# Mutating a nanobody against a type 11 methyltransferase

The target was a type 11 methyltransferase from Bacteroidota, possibly a single domain of it: MVRVFKTNITDTNLADEFIDSIHLNFSNYIANFDLEDCDNILRIESFNNEICRDSIINLLAEKGFYAEELPD

The starting binder was a 124-residue nanobody: QVQLVESGGGLVQAGGSLRLSCAASRRLSPFYLLAWFRQAPGKEREFVAKIIIRNDETTYGDSVKGRFTISRDKGKNTVYLQMDSLKPEDTAVYYCAAFNLILLRPNDYEYSYWGQGTQVTVSS

The two are predicted to dock like this:
């Protein structure tokens, strides 16, 4: 399963911190950022689990950033 | 482009051990994650273990935790999966994968690369 989010994360070090946080909280998720994309894409992949959209949005929001799931 | 080649699969008795290797065709940047997955016939592909190149931080699937160990050779482009206390339920094709965690360039734009897999068969 894959979910894709538009974000306002532009800094590589911050993106790396969010990747680490996602992997710590959701060990079966694989998170990556595409910071070349103008929407600063966060991609979450899970092979055996559903992806909780609200948990990802809330994780960014706790640090003052936003995520918005992109339509299919 | 990155090519991944698995080796070390085979037939082993229950309770035995195997060590899988995955060789990458080039050195990967610290922003890569290397992982092992497996797929048994008629089942979905299952996450086994992952390691982040930057810091060697490792994570395991619940079904293999405590029995399997992922590691890598920092001097080589190789990741390993040490499989101990093998069970018949571990029988599967094991795949190596590499994930680019932070994409910064448009012309190096692939999220993941996958090997062709290596068969592991655990007999009772």
């Amino acid at each position: 399963m894959v979910r894709v989010f538009k974000t306002n994360i532009t800094d590589t070090n911050l993106a790396d911190e969010f990747i680490d946080s996602i992997h710590l909280n959701f060990s079966n998720y694989i998170a990556n950022f595409d910071l070349e994309d103008c929407d600063n894409i966060l991609r979450i992949e899970s092979f055996n689990n559903e992806i909780c959209r609200d948990s990802i949005i809330n994780l960014l929001a706790e640090k003052g950033f936003y995520a918005e799931e992109l339509p299919d | 482009q990155v090519q991944l080649v698995e080796s070390g699969g085979g037939l082993v008795q229950a309770g035995g051990s195997l060590r899988l290797s995955c060789a990458a065709s080039r050195r990967l940047s610290p922003f890569y994650l290397l992982a092992w997955f497996r797929q048994a016939p008629g089942k979905e592909r299952e996450f086994v273990a992952k390691i982040i190149i930057r810091n060697d931080e490792t994570t395991y699937g619940d079904s293999v935790k405590g029995r399997f160990t992922i590691s890598r050779d920092k001097g080589k482009n190789t990741v390993y999966l040490q499989m101990d206390s093998l069970k018949p339920e571990d029988t599967a094709v094991y795949y190596c994968a590499a994930f680019n965690l932070i994409l910064l360039r448009p012309n190096d734009y692939e999220y993941s690369y996958w090997g062709q897999g290596t068969q592991v068969t655990v007999s009772s």

The site combined a helical face, running from target Thr12 to Leu24 and bearing the acidic Asp16 and Asp20, with strands and loops that included Ser27 to Glu36 and Arg43 to Asn48. The nanobody's CDR2 loop faced the helix and the loop after it, CDR3 paired with the backbone around target Phe33, and framework residues met target Ile30 and Phe47.

All structures and effects on binding were computed rather than measured. Residues are numbered sequentially along each chain, without an antibody numbering scheme. Each candidate was built from and compared with the baseline, the best design at that point.

## L101T

Predicted affinity went up with L101T in CDR3. Like leucine, threonine lay against target Ile19 and made a backbone hydrogen bond with target Phe33, while binder Ile102 lost its contact with Ile19. The smaller side chain may have fitted more comfortably, although the contacts gave no clear explanation. The mutation was kept.

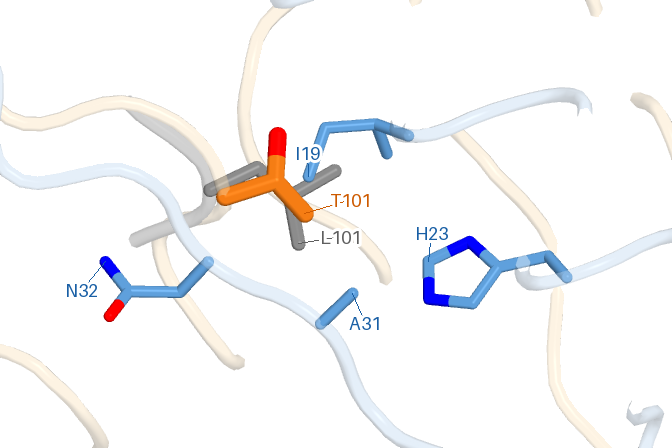
L101T is shown with the old side chain in gray, the new one in orange, and target Ile19, His23, Ala31 and Asn32 in blue. Throughout, dashed lines are the polar contacts of just the one model drawn; the discussion ignores those that don't recur across predictions.

## Y111E

Y111E in CDR3 greatly reduced modelled binding and was discarded. Tyrosine had rested against target Asn32 and Arg43 and hydrogen-bonded to Arg43 and Glu45. No reliable pose emerged with glutamate, which lacks the ring and may have been repelled by target Glu45.

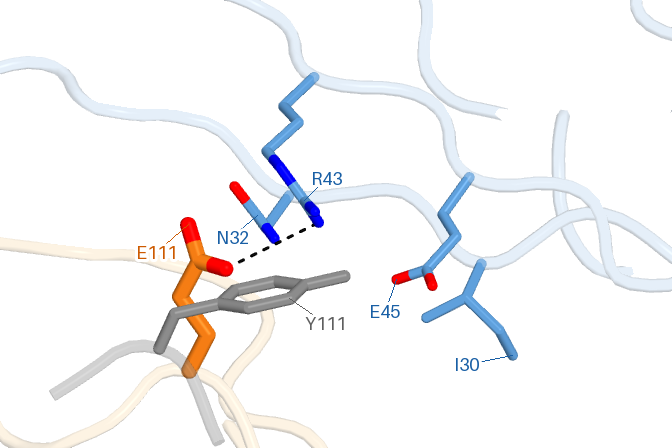
Y111E is shown with target Ile30, Asn32, Arg43 and Glu45.

## E57L and L103F

The candidate combining E57L in CDR2 with L103F in CDR3 was predicted to show much stronger binding, and it became the baseline. Binder Glu57 had placed a negative charge near target Asp20, whereas leucine packed against Asp20 and Leu24. Hydrogen bonds also appeared from binder Asn55 to target Asp20, and from binder Thr59 and Tyr60 to target Ser27.

Binder Phe103 retained leucine's contact with target Asp34 and its backbone bonds to Phe33 and Leu35. Relief of charge repulsion was a plausible reason for the gain, but neither mutation was tested alone.

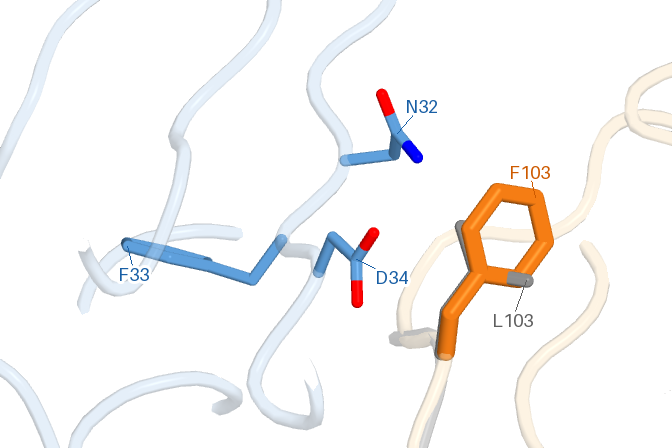
L103F is shown beside target Asn32, Phe33 and Asp34.

## T101F

With T101F, the nanobody was expected to bind far more weakly than the baseline, so threonine stayed. The candidate could not be placed confidently. A phenyl ring was probably too bulky to sit by target Ile19 while the backbone paired with target Phe33.

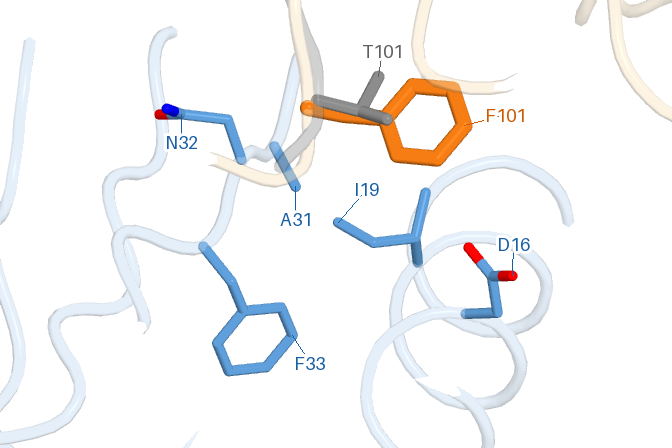
T101F is shown among target Asp16, Ile19, Ala31, Asn32 and Phe33.

## I102E

After I102E in CDR3, the modelled binder held the target much more loosely, and the mutation was dropped. Isoleucine had nestled against target Ala15, Asp16 and Leu35, but glutamate only grazed Asn32 and Phe33. Binder Phe31, Lys50 and Arg54 also lost packing contacts. A carboxylate presumably suited neither the nonpolar patch nor the neighbouring acid.

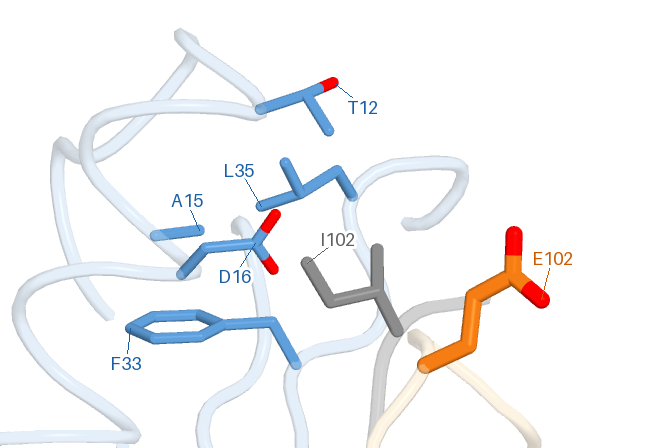
I102E is shown with target Thr12, Ala15, Asp16, Phe33 and Leu35.

## L57G

Predicted binding was impaired by L57G, and leucine was retained. Glycine gave up the packing against target Asp20 and Leu24, and binder Thr59 and Tyr60 lost their hydrogen bonds to target Ser27. This suggested that leucine offered useful surface beyond simply lacking a charge.

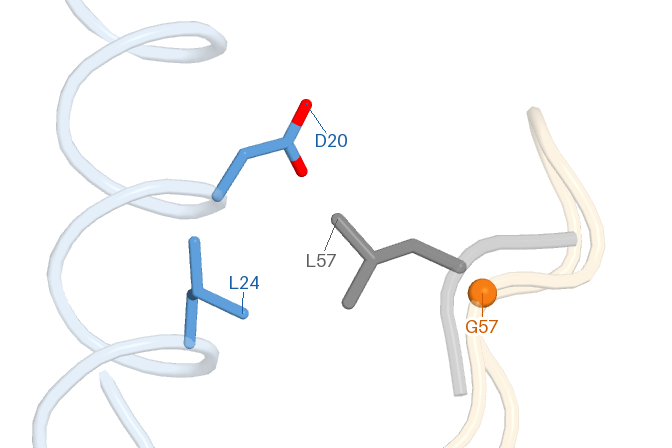
L57G is shown beside target Asp20 and Leu24.

## R54L

Computed affinity went down with R54L in CDR2, which was rejected. Arginine had formed salt bridges with target Asp16 and Asp20, while leucine scarcely reached Asp16. Losing the charge pairing with the acidic helix was the likely cost.

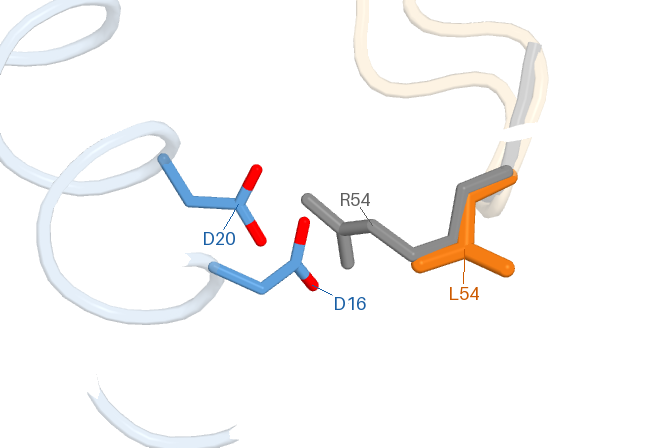
R54L is shown beside target Asp16 and Asp20.

## T101G

T101G sharply reduced predicted binding and was set aside. Glycine kept the backbone bond to target Phe33 but lost the packing on target Ile19, which binder Ile102 now touched. Taken with leucine and phenylalanine, this suggested that position 101 needed a compact side chain, with glycine too small or too flexible.

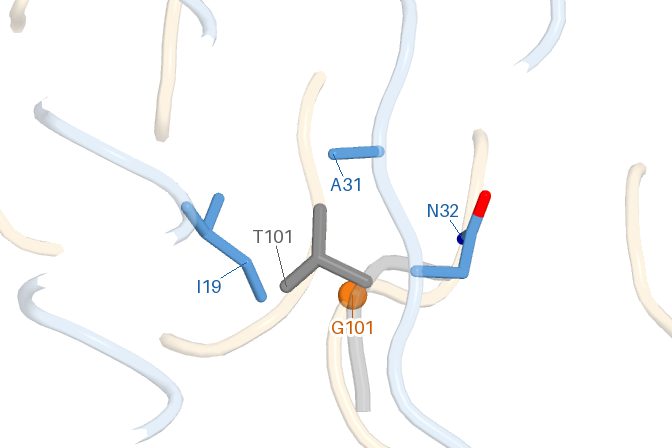
T101G is shown with target Ile19, Ala31 and Asn32.

## K50Q

The K50Q candidate, altered in CDR2, was predicted to show far weaker binding and was not kept. Lysine had lain against target His23 and Ile30 and hydrogen-bonded to the backbone of Ser27 and Tyr29. Glutamine yielded no dependable pose, perhaps because a shorter, neutral side chain could not sustain those bonds.

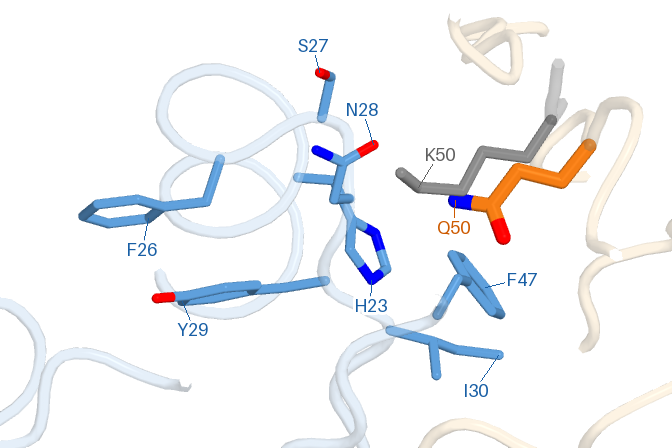
K50Q is shown with target His23, Phe26 through Ile30, and Phe47.

## I102F

The I102F candidate was expected to bind more weakly, leaving the baseline unchanged. The ring kept isoleucine's partners and added target Thr12 and Phe33. However, binder Phe31 lost contact with target Thr12, binder Lys50 with target Ile30, and binder Phe103 lost its backbone bond to target Leu35. The extra bulk apparently disturbed more than it added.

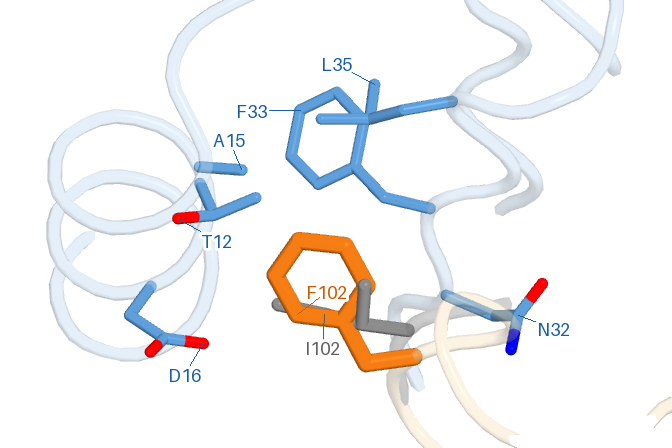
I102F is shown among target Thr12, Ala15, Asp16, Phe33 and Leu35.

## L33K and F99M

After L33K in CDR1 and F99M in CDR3, the predicted hold on the target was far looser, and both were discarded. Binder Leu33 and Phe99 had both touched target Ile30, with Phe99 also meeting target Phe47. No confident arrangement was found. Either a charge beside this hydrophobic patch or the missing ring could have been responsible.

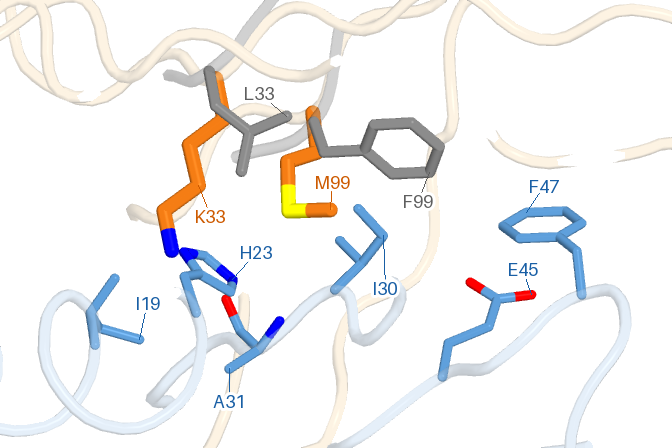
L33K and F99M are laid onto the earlier design's pose, near target His23, Ile30, Glu45 and Phe47.

## L33F and N55D

Modelled binding was severely impaired by L33F together with N55D in CDR2, so neither was kept. Binder Phe33 retained contact with target Ile30 and added His23, while binder Lys50 lost its contact with His23 and its bond to target Ser27. Binder Asp55 lost asparagine's hydrogen bond to target Asp20. Crowding by the ring and repulsion between the acids were both plausible, but could not be separated.

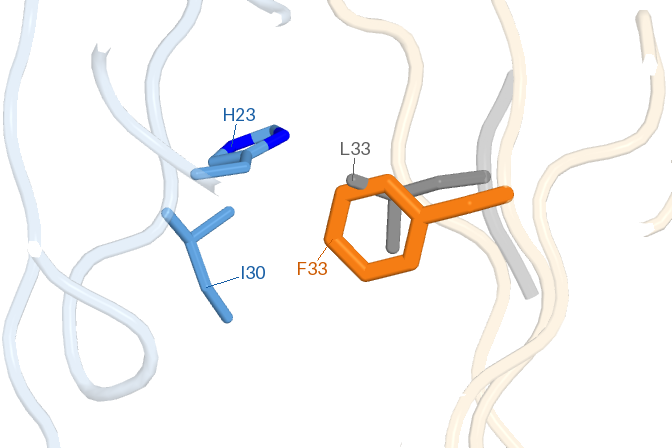
L33F is shown beside target His23 and Ile30.

## F99L

Predicted affinity fell steeply with F99L, and phenylalanine stayed. The candidate had no trustworthy pose. Because leucine is also nonpolar, the patch formed by target Ile30 and Phe47 seemed to need the size or flat aromatic face of the ring.

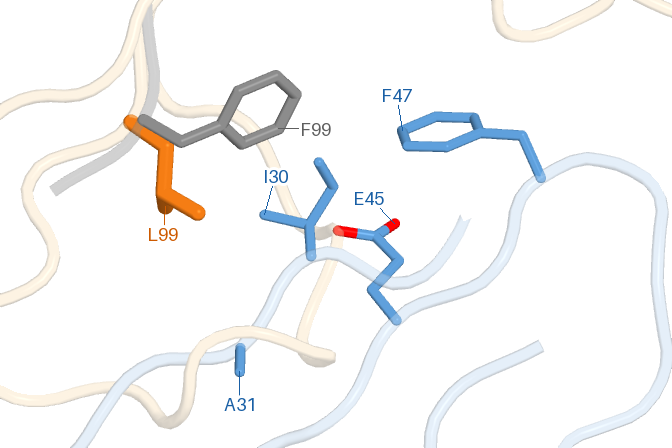
F99L is laid onto the earlier design's pose, with target Ile30, Ala31, Glu45 and Phe47.

## R105D

R105D in CDR3 improved computed binding and entered the baseline. Arginine had only brushed target Glu36, and aspartate made no persistent target contact. Binder Leu104 gained packing against target Thr12, so the loop may have settled differently, but the contacts at position 105 did not explain the gain.

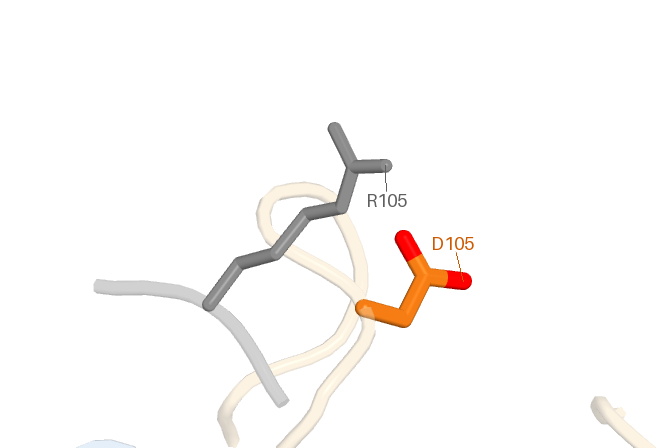
R105D is shown with the old binder laid onto the new pose and no target residue near enough to draw.

## I52V

The I52V candidate, altered in CDR2, was predicted to bind on par with the baseline, which was retained. Isoleucine had made only glancing contact with target Ile19, Asp20 and His23, and valine only with His23. So lightly engaged a position could evidently spare a carbon.

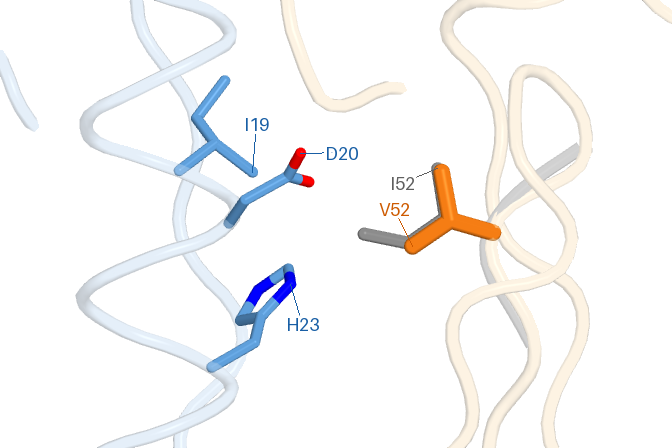
I52V is shown with target Ile19, Asp20 and His23.

## T59I

With T59I in CDR2, the nanobody was expected to bind more tightly, and this became the baseline. Isoleucine kept the packing on target His23 and Ser27 and reached Leu24, while binder Phe37 and Phe47 gained contact with target Ile30 and Ser27, respectively. The added nonpolar contact seemed to outweigh the loss of hydrogen bonds from binder positions 59 and 60 to target Ser27, and of packing by binder Leu33.

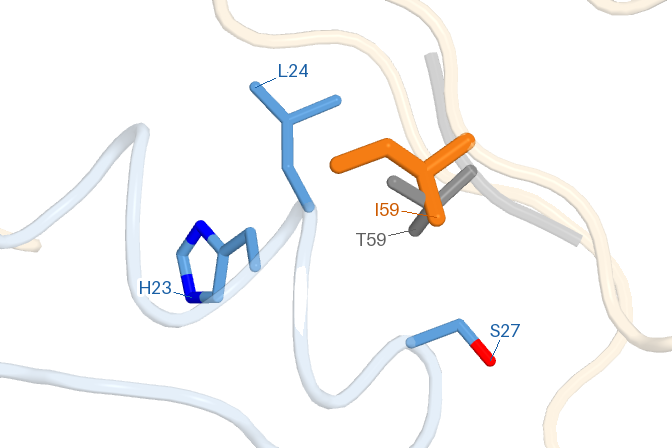
T59I is shown beside target His23, Leu24 and Ser27.

## L57R

After L57R, the modelled binder held on more loosely, so leucine remained. Arginine touched target Leu24 but lost the packing on Asp20 and formed no salt bridge with it. Contacts around target Ile30 also rearranged. An opposite charge nearby was apparently no substitute for leucine's fit.

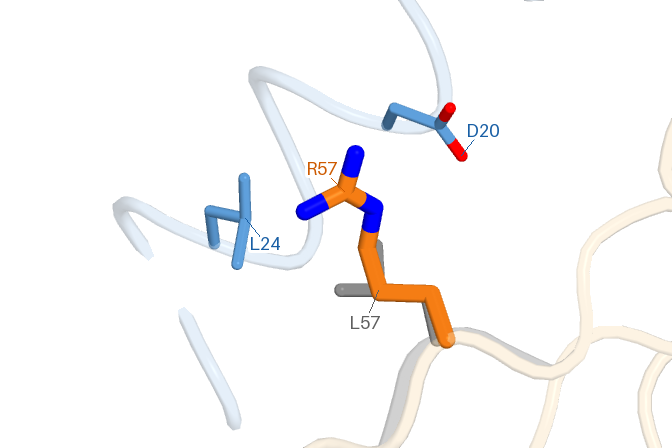
L57R is shown beside target Asp20 and Leu24.

## F99G

Predicted binding was greatly impaired by F99G, which was rejected. Glycine removed the side chain that had covered target Ile30 and Phe47, and the complex could not be modelled with confidence. As with leucine, the result pointed to a need for the ring.

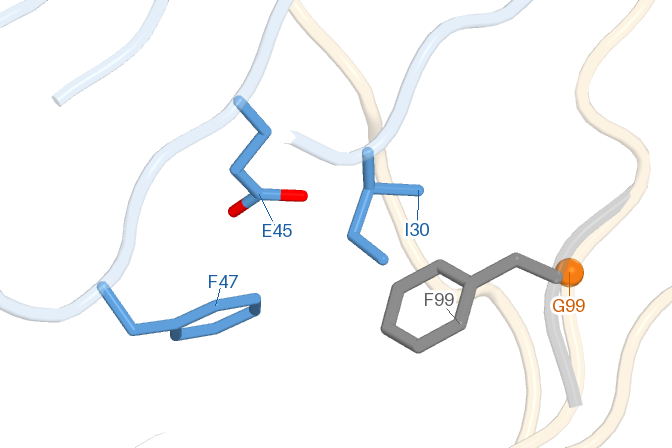
F99G is laid onto the earlier design's pose, with target Ile30, Glu45 and Phe47.

## E57L, T59I, L101T, L103F and R105D together

The best design carried these five mutations and was predicted to bind far better than the start, with a confidently modelled interface: QVQLVESGGGLVQAGGSLRLSCAASRRLSPFYLLAWFRQAPGKEREFVAKIIIRNDLTIYGDSVKGRFTISRDKGKNTVYLQMDSLKPEDTAVYYCAAFNTIFLDPNDYEYSYWGQGTQVTVSS

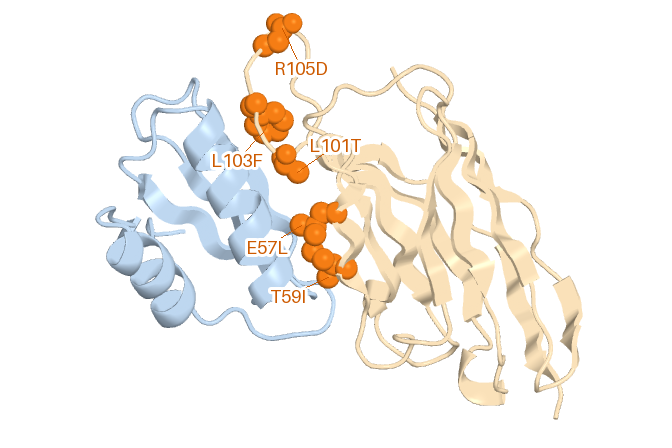
The final complex is shown with the target in pale blue, the binder in pale orange and the mutated side chains as orange spheres.

Along the target's strands, the predictions favored aromatic side chains: binder Phe99 over target Ile30 and Phe47, and binder Tyr111 bonding to target Arg43 and Glu45. Where CDR3 paired with the backbone of target Phe33, they favored a compact threonine at 101 and an aliphatic isoleucine at 102.

In CDR2, they favored positive residues with definite partners, namely Lys50 for the target backbone at Ser27 and Tyr29, and Arg54 for target Asp16 and Asp20. Binder positions 57 and 59 did best with branched nonpolar side chains beside target Leu24.

The predictions argued against glutamate at binder positions 102 and 111, rings at 101 and 102, glycine at 57, 99 and 101, and arginine at 57. Acids facing target Asp20 also looked unfavorable, although that evidence came only from paired mutations.